The target is the uncharacterized Bacillus anthracis protein pXO2-32/BXB0031/GBAA_pXO2_0031.

Target sequence (residues unprefixed below): CGGSSVPYKKDDTYKDSKDNFITITAENEWRVKGSQNSEANYKVESTEYKGDSHSVVAISVKEKINGSDPLLVVNDYHYYILSPRENGFSLTPIGTSHPNSAQWKEFQEGFKGANDKEEFLKKEVANVNKQNIFKKTN

Starting antibody Fv (heavy chain H:, light chain L:, each numbered sequentially): VH: QVQLVQSGAEVKKPGASVKVSCKASGYNFTYYSLNWVRQAPGQGLEWMGEIGVLLEGIYYDEKFQGRVTMTRDTSISTAYMELSRLRSDDTAVYYCARGSYRPSEKSSYWGQGTTVTVSS VL: DIQMTQSPSFLSASVGDRVTITCRASQSVNSFLAWYQQKPEKAPKRLIYKASNLDSGVPSRFSGSGSGTEFTLTISSLQPEDFATYYCQQLKVDPETFGQGTKLEIK

Predicted starting complex, target first:
């Protein structure tokens, strides 16, 4: 049962078209090296918002390793739809966990009201212009 | 109310650098990306780059790669755009604008603009 | 990069006229296109998001249509405050390029 983390194996590495690199370092932890020498360990947690193959994950900064911009405050989450792709996955941003976030609240209501959870998630992915598509490098 | 307030006008000589600030209020600064757009006198809008949220990182238009640095300080809800090795054709008004990953948002927010003049 | 081309670059019209400004993308941007109005010495103001949706507080005389590579901004009955420069912007891919602008002047 993969109830506590994403389904990807430790030490697998992934790269998107903007040279962002993800290394799976532990159950529910990614090392992410991005542009401009930014690097951080991220906590990646599964959520109750799941379909057959698409699922929502909550991502937050665990610790900053390198870079000048502290992008997030501890305990703030950013929600993404994690979608399977050929030889990898994509991340589609939804919103944040901040109380009263209209984006996240709207998503939650739509998901809970949907008859077909997987189809709902697929439609949400199709409606977002910017996605990070990661392909396995090892 | 959402507000983006930019630093004041700058006059620079060629070869210098300029750092424009953009202070955000009325929303959680870490939940939205920020774009920088400039406009030379009498010219159109030119997208310069975006400092994203979490995994999106930072993207610069190829035209500015190597000369621009976009940063932010979340403790004071302020973003910065620094452009180095200035030349006369960098004379422009520089805007910050709040980005959205979901283009269905019904509102957009721009700073008031910062005039940067580069003259010898 | 996706190049955005507006036409016309310059338009002269009278109060009460219906005007149409078009924007063509070099590749499909689906519906990820916005329209902006800019008055002299002011930041751009977004009018339309996702090709056809009216921003909050924008008068209903403005409308947008199109998808893929061809987009249109229409002002159904020009008002004095509508004389400005208009820009389209694609938001499908980085860089999020703008059209070159259309200056709308009073005749």
């Amino acid at each position: 049962c993969g109830g506590s983390s994403v389904p990807y194996k430790k030490d697998d590495t992934y790269k998107d078209s903007k040279d962002n690199f993800i290394t799976i370092t532990a159950e529910n932890e990614w090392r992410v090296k991005g542009s401009q020498n930014s690097e951080a360990n991220y906590k990646v947690e599964s959520t109750e918002y799941k379909g057959d193959s698409h699922s929502v994950v909550a991502i937050s900064v665990k610790e900053k390793i390198n870079g000048s911009d502290p992008l997030l405050v501890v305990n703030d989450y950013h929600y993404y739809i994690l979608s399977p792709r050929e030889n990898g996955f994509s991340l589609t941003p939804i919103g944040t966990s901040h109380p009263n976030s209209a984006q996240w609240k709207e998503f939650q209501e739509g998901f809970k009201g949907a008859n077909d959870k997987e189809e709902f998630l697929k439609k949400e992915v199709a409606n977002v212009n910017k996605q990070n598509i990661f392909k396995k490098t090892n | 109310q959402v507000q983006l307030v930019q630093s004041g006008a700058e006059v620079k000589k060629p070869g210098a650098s300029v750092k424009v600030s953009c202070k955000a209020s009325g929303y959680n600064f870490t939940y939205y990306s920020l774009n920088w757009v400039r406009q030379a006198p009498g010219q159109g809008l030119e997208w310069m780059g975006e400092i994203g949220v979490l995994l999106e990182g930072i993207y610069y238009d190829e035209k500015f790669q190597g000369r621009v640095t976009m940063t932010r300080d979340t403790s004071i809800s302020t973003a910065y755009m620094e452009l180095s090795r200035l030349r006369s054709d960098d004379t422009a008004v520089y805007y910050c604008a709040r980005g959205s990953y979901r283009p269905s948002e019904k509102s957009s927010y721009w700073g008031q603009g910062t005039t940067v003049t580069v003259s010898s | 990069d996706i190049q955005m081309t507006q036409s016309p670059s310059f338009l002269s019209a009278s109060v009460g006229d219906r005007v149409t400004i078009t924007c063509r993308a070099s590749q499909s941007v689906n519906s990820f296109l916005a329209w902006y109005q800019q008055k002299p010495e002011k930041a751009p103001k977004r009018l339309i998001y996702k090709a056809s949706n009216l921003d909050s507080g924008v008068p209903s005389r403005f409308s947008g249509s199109g998808s893929g590579t061809e987009f249109t901004l229409t002002i159904s009955s020009l008002q004095p405050e509508d004389f400005a420069t208009y820009y389209c912007q694609q938001l499908k891919v980085d860089p999020e390029t703008f059209g070159q602008g259309t200056k709308l002047e009073i005749k």

Nothing here is measured experimentally; all structures and binding effects are computational predictions.

## Mutant 1: CDR-H2 and CDR-H3

With H:Glu56Gly, H:Ile58Thr and H:Arg102Tyr, the binder is expected to bind far less tightly than the starting design, our first template. In the template, H:Glu56 hydrogen-bonds to target Tyr80, H:Ile58 rests against Gln36, and H:Arg102 forms a salt bridge with Glu124. The mutant cannot be placed reliably on the target, so its contacts cannot tell us which edit matters.

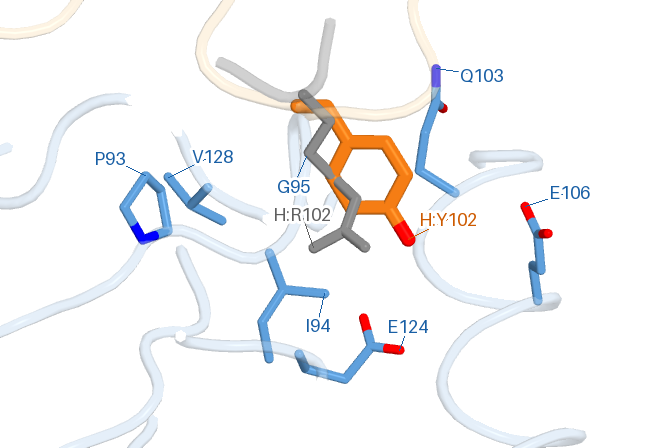
H:Arg102Tyr near Ile94, Gln103 and Glu124, with the old side chain gray, the new one orange and target residues blue. Dashes in these pictures mark polar contacts in a single prediction; the text counts only contacts that most of the models share.

## Mutant 2: CDR-H2 and CDR-L3

H:Glu56Phe with L:Lys92Asn leaves the predicted hold on the target slightly tighter. H:Phe56 gives up the hydrogen bond to Tyr80 and lies against Asn132, while L:Asn92, like the lysine before it, only grazes the target. Elsewhere, H:Tyr101 gains contact with Lys130. A neutral ring may suit H:56 better than a carboxylate, though neither edit is isolated. Both enter the template.

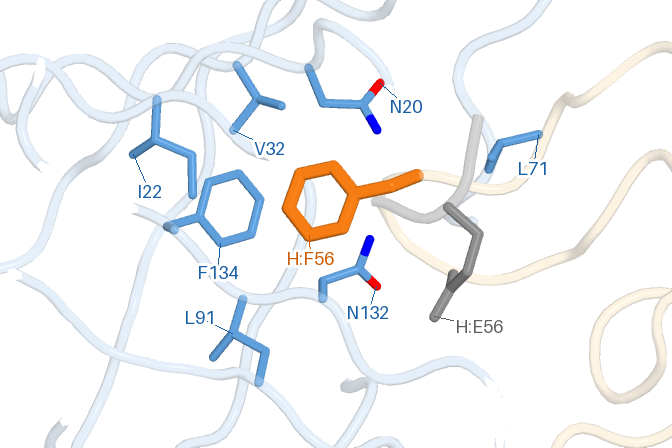
H:Glu56Phe among target Ile22, Val32, Leu91, Asn132 and Phe134.

## Mutant 3: CDR-H1

The affinity of the H:Thr30Ser, H:Tyr32Arg mutant is estimated to be close to the template's. Both positions are peripheral here: H:Ser30 skims Val73, and H:Arg32 makes the same faint contact with Gln103 as the tyrosine. That probably explains why even a new charge matters little. The template stays.

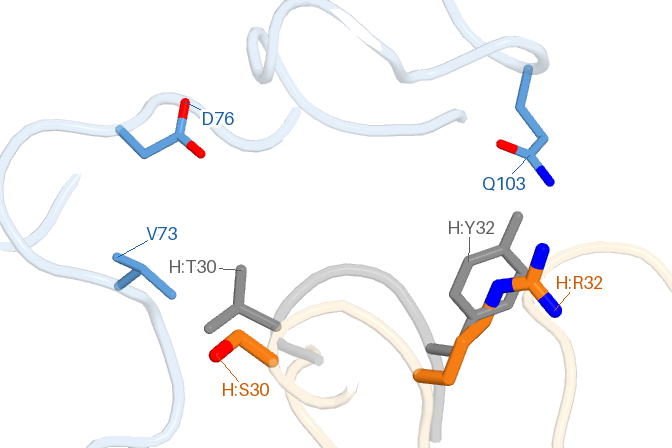
H:Thr30Ser and H:Tyr32Arg with target Val73, Asp76 and Gln103.

## Mutant 4: CDR-H3 and CDR-L3

With H:Pro103Ser and L:Glu96Thr, the binder is expected to bind about as tightly as before. The serine hydrogen-bonds to the backbone of Asn127, which proline's side chain cannot do, but the neutral threonine loses the salt bridge to Lys130. Gain and loss may cancel, and neither edit is kept.

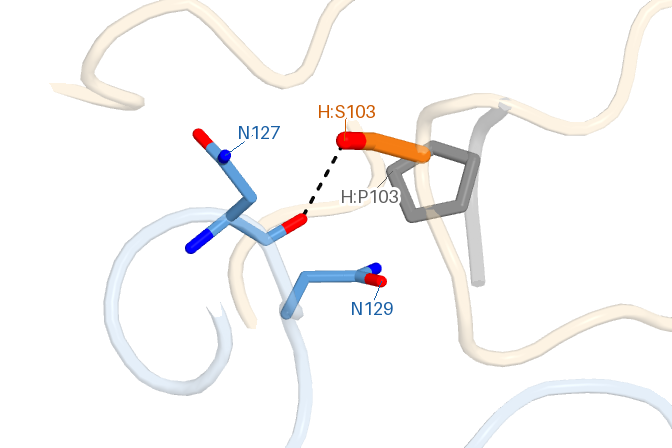
H:Pro103Ser beside target Asn127 and Asn129.

## Mutant 5: CDR-H2 and CDR-L2

H:Gly52Trp with L:Lys50Val leaves the modelled hold looser, so both are dropped. Despite its bulk, the tryptophan only brushes Leu71, as glycine does. Valine cannot replace the hydrogen bond from L:Lys50 to Asn127, and L:Phe32 also loses Val128. The pair appears to sacrifice a polar contact for little return.

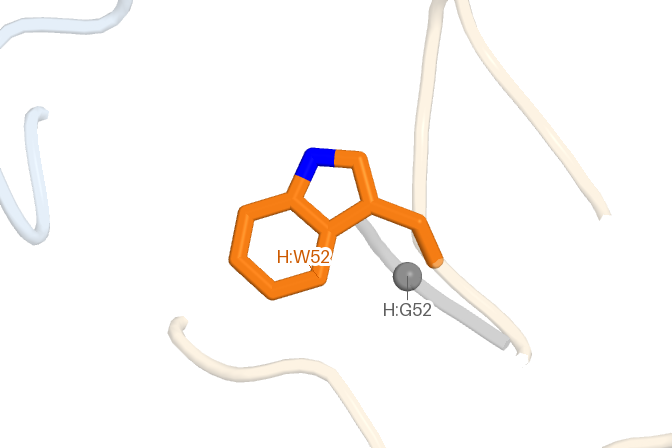
H:Gly52Trp, with no target residue near enough to draw.

## Mutant 6: CDR-H1 and CDR-H2

The H:Tyr31Ser, H:Glu50Tyr mutant has an estimated affinity near the template's and is not adopted. Serine loses most of the tyrosine's contact with Thr96, His98 and Ser101, while H:50 trades its Lys130 salt bridge for a hydrogen bond to Lys18. New packing may compensate, with H:Asn28 meeting His98 and H:Ile51 meeting Pro70 and Leu71.

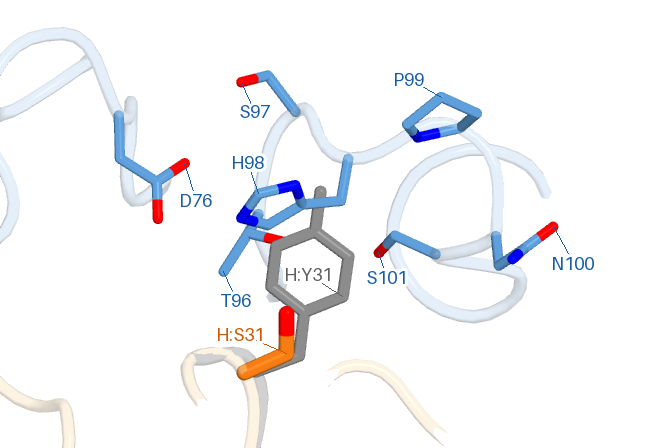
H:Tyr31Ser facing target Thr96, His98 and Ser101.

## Mutant 7: CDR-H2 and CDR-L3

With H:Leu54Ile, H:Ile58Thr and the reversion L:Asn92Lys, the binder is expected to bind less tightly. H:Ile54 reaches Tyr42, Val73 and His78 as well as Tyr80, H:Thr58 adds a backbone hydrogen bond to Ser35, and L:Lys92 hardly meets the target. However, H:Leu55 loses Trp30 and Tyr42, so gains at one residue may come at its neighbor's expense. The template is unchanged.

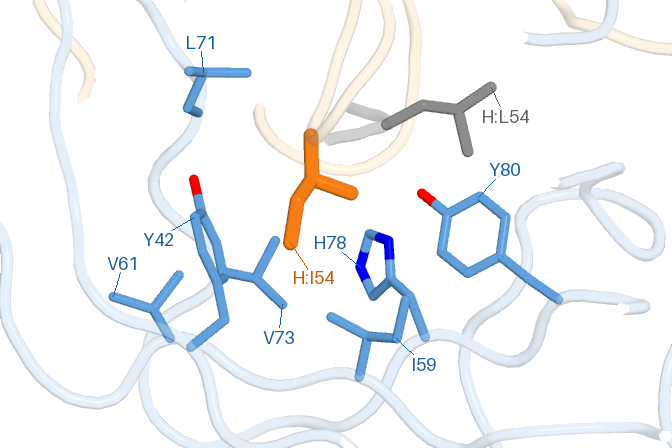
H:Leu54Ile among target Tyr42, Val73, His78 and Tyr80.

## Mutant 8: CDR-H2 and CDR-H3

H:Leu54Ile, H:Ile58Thr and H:Arg102Tyr together leave the predicted hold tighter. H:Tyr102 replaces arginine's salt bridge to Glu124 with a hydrogen bond and settles against Gly95 and Val128, a surface that plausibly suits a flat ring. H:Ile54 contacts Tyr80 and Pro93, while H:Thr58 only skims Gln36.

Mutant 7 shares the CDR-H2 edits, so the difference points to H:Tyr102, the retained L:Asn92, or both. All three edits are carried forward.

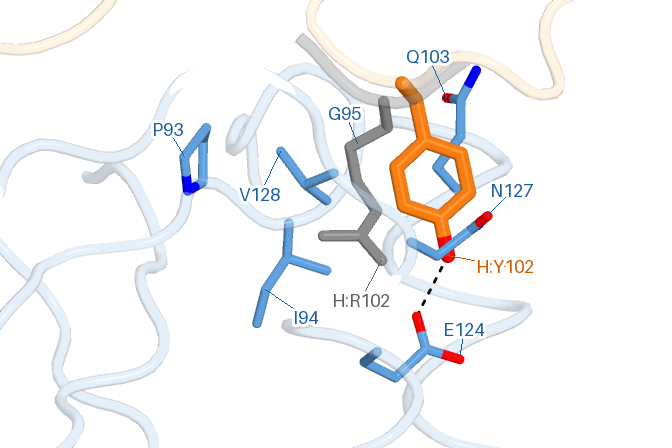
H:Arg102Tyr with target Gly95, Glu124 and Val128.

## Mutant 9: CDR-H3 and CDR-L3

The affinity of the H:Glu105Tyr, L:Glu96Ser mutant is estimated to be higher than the template's. H:105 leaves Gln103 to lie against Asn129 and hydrogen-bond to the Asn127 backbone. L:Ser96 holds Lys130 by a hydrogen bond instead of a salt bridge.

H:Ser100 now also bonds to Lys130, and the backbones of H:Ser100 and H:Tyr102 bond to Asn129. This network seems to outweigh the lost charge pair. Both edits join the template.

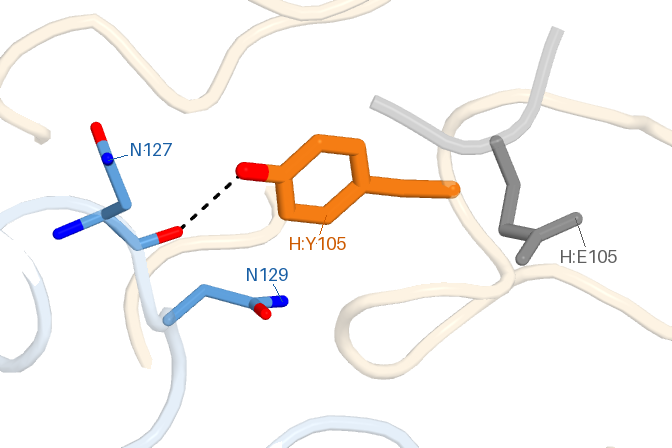
H:Glu105Tyr beside target Asn127 and Asn129, with the old binder laid onto the new pose.

## Mutant 10: CDR-H1 and CDR-L1

With H:Tyr32Trp and L:Phe32Gln, binding is expected to be weaker, and the template stands. L:Phe32 spans Asn127, Val128 and Asn129, whereas glutamine keeps only Asn129. The tryptophan loses the tyrosine's contact with Thr96, and H:Ser100 loses its hydrogen bonds to the target. The phenyl ring may help seat this target loop, but either edit could be responsible.

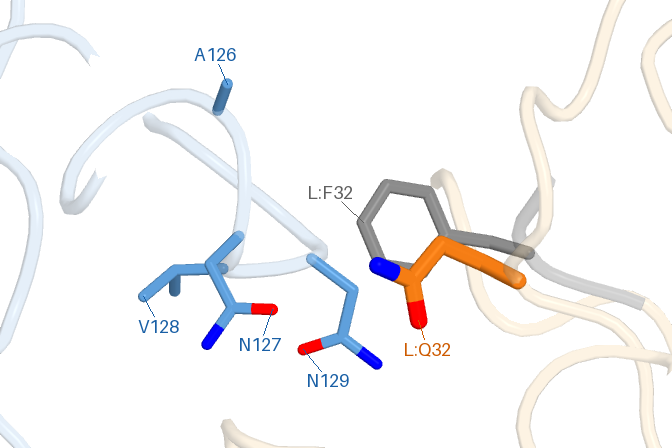
L:Phe32Gln along target Ala126 to Asn129.

## Mutant 11: CDR-H2 and CDR-H3

H:Glu50Gly with H:Ser100Glu leaves the computed hold slightly looser, and neither is kept. Target Lys130 loses both the salt bridge from H:Glu50 and the hydrogen bond from H:Ser100. The new glutamate retains the backbone bond to Asn129 but does not pair with the lysine, suggesting that a charge needs the proper geometry to help.

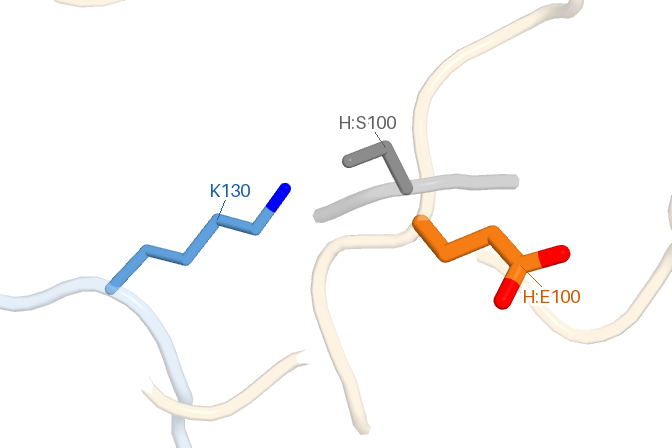
H:Ser100Glu near target Lys130.

## Mutant 12: CDR-H2 and CDR-H3

The affinity of the H:Phe56Gly, H:Tyr102Phe, H:Pro103Ala mutant is estimated to be far lower, so the template remains. By now H:Phe56 occupies a largely hydrophobic pocket formed by Ile22, Val32, Leu91 and Phe134 with Asn20 and Asn132. Glycine offers only a backbone bond to Ser35.

The pose shifts, H:Phe102 moves away from Val128 and Asn129, and H:Ala103 makes no lasting contact. Emptying the pocket is a plausible cause. Mutant 1 also carries H:Gly56, though neither tests it alone.

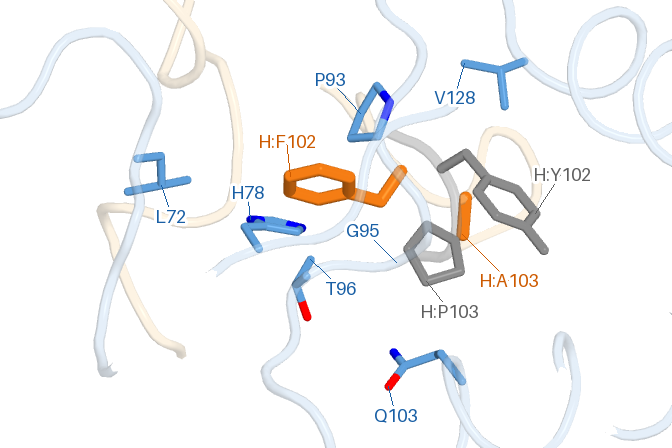
H:Tyr102Phe and H:Pro103Ala with target Pro93, Gly95, Thr96 and Val128.

## Mutant 13: The heavy-chain CDRs

With H:Thr30His, H:Ile54Gln and H:Ser100Gln, the binder is expected to bind less tightly. Each new residue finds partners: H:His30 meets Val73, H:Gln54 keeps Pro93, and H:Gln100 bonds through its backbone to Asn129 and Lys130. The cost may be indirect, since H:Leu55 loses Ile59 and Tyr80. None is retained.

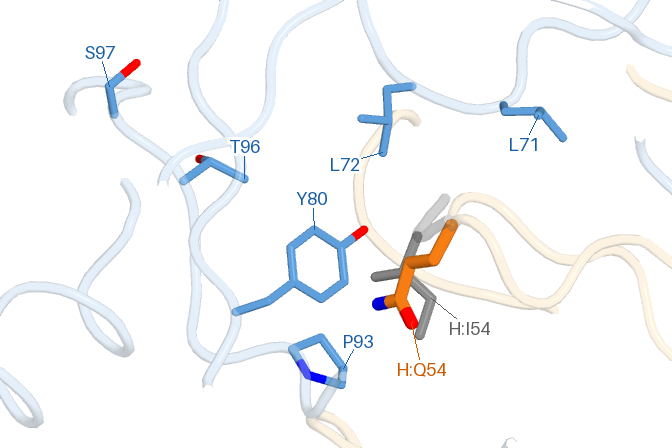
H:Ile54Gln near target Leu71, Tyr80 and Pro93.

## Mutant 14: CDR-H2 and CDR-H3

H:Glu50Tyr with H:Pro103Tyr leaves the predicted hold far looser, and both are discarded. H:Tyr103 hydrogen-bonds to the Gly95 and Thr96 backbones, but the H:50 salt bridge to Lys130 and the H:Ser100 bond to Asn129 disappear. Mutants 4 and 6 tolerate H:Ser103 and H:Tyr50 on an earlier template. Bulk at H:103 may be the problem, or H:Glu50 may matter more once L:Glu96 is gone.

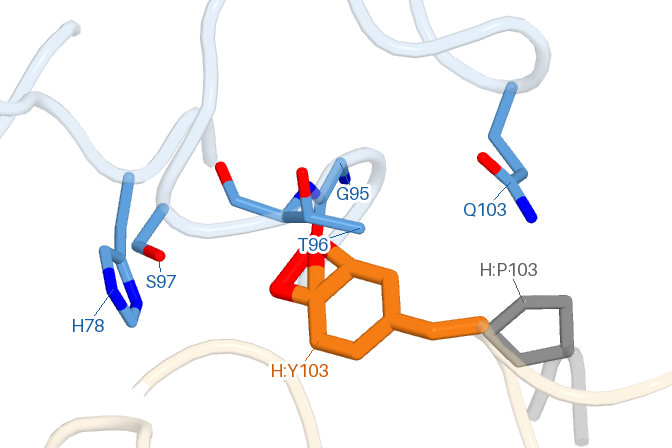
H:Pro103Tyr beside target Gly95, Thr96 and Gln103.

## Mutant 15: CDR-H1 and CDR-H2

The H:Thr30Ser, H:Gly52Phe mutant has a lower estimated affinity and is set aside. H:Ser30 picks up Leu72, but H:Phe52 merely grazes Lys18. Nearby, H:Ile54 loses Pro93 and H:Leu55 loses its backbone bond to Tyr80. Read alongside mutants 3 and 5, this suggests that the serine is tolerable and a large ring at H:52 disturbs the loop.

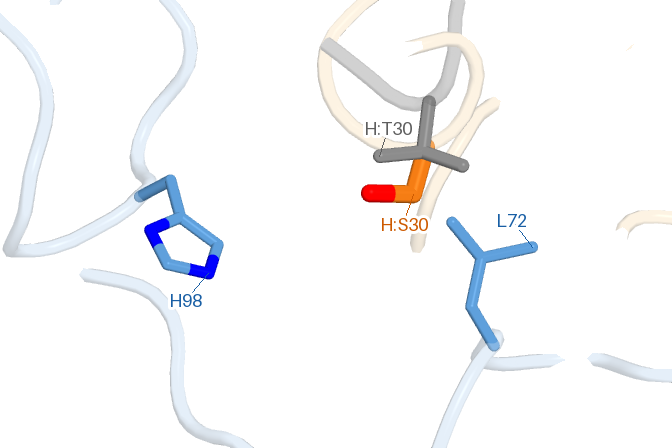
H:Thr30Ser with target Leu72 and His98.

## Mutant 16: CDR-H3 and CDR-L3

With H:Tyr105Glu, L:Leu91Tyr and L:Asn92Ser, binding is expected to be weaker, so the template is kept. H:Glu105 returns to Gln103, leaving Asn127 and Asn129, and L:Ser92 loses the backbone bond to Lys130. L:Tyr91 adds packing against Asn129, but the pose shifts and H:Ser100 loses its bonds. The network seen in mutant 9 appears to unravel.

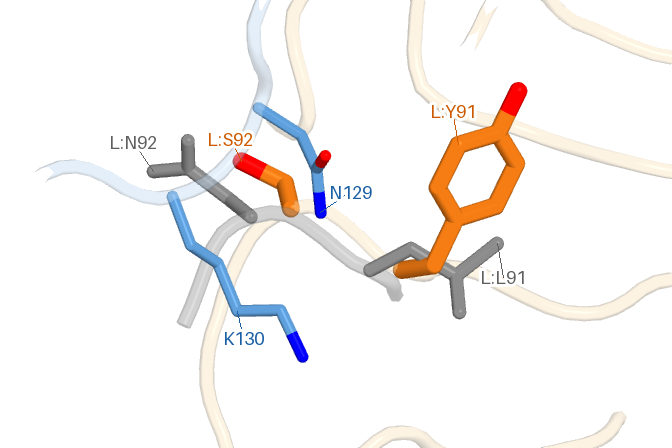
L:Leu91Tyr and L:Asn92Ser beside target Asn129 and Lys130.

## What the predictions favor

The best design is mutant 9, predicted to bind far more tightly than the start. It carries H:Leu54Ile, H:Glu56Phe, H:Ile58Thr, H:Arg102Tyr, H:Glu105Tyr, L:Lys92Asn and L:Glu96Ser.

Final sequence: VH: QVQLVQSGAEVKKPGASVKVSCKASGYNFTYYSLNWVRQAPGQGLEWMGEIGVILFGTYYDEKFQGRVTMTRDTSISTAYMELSRLRSDDTAVYYCARGSYYPSYKSSYWGQGTTVTVSS VL: DIQMTQSPSFLSASVGDRVTITCRASQSVNSFLAWYQQKPEKAPKRLIYKASNLDSGVPSRFSGSGSGTEFTLTISSLQPEDFATYYCQQLNVDPSTFGQGTKLEIK

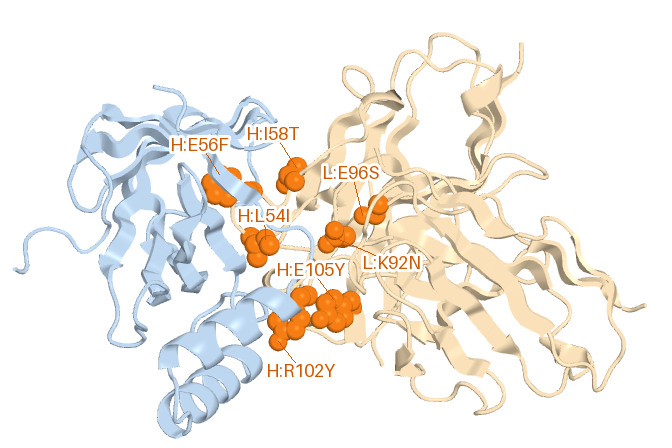
The final complex, with the target pale blue, the binder pale orange and side chains that differ from the start as orange spheres.

Because the edits come in groups, preferences at single positions are inferences. In CDR-H2, the predictions favor hydrophobic side chains: H:Phe56 in the pocket around Ile22 and Phe134, H:Leu55 against Tyr42, Ile59 and Tyr80, and an aliphatic residue at H:54.

Along target Asn127 to Asn129, they favor aromatic rings at H:102, H:105 and L:32, supported by a hydrogen bond from L:Lys50. Target Lys130 suits a mix of acids (H:Glu50, L:Asp94) and small hydroxyl side chains (H:Ser100, L:Ser96), plus the backbone of L:Asn92.

They disfavor glycine at H:56, large rings at H:52 and possibly H:103, and combinations that pull H:Leu55 off its patch or break up the hydrogen bonds around Asn129 and Lys130.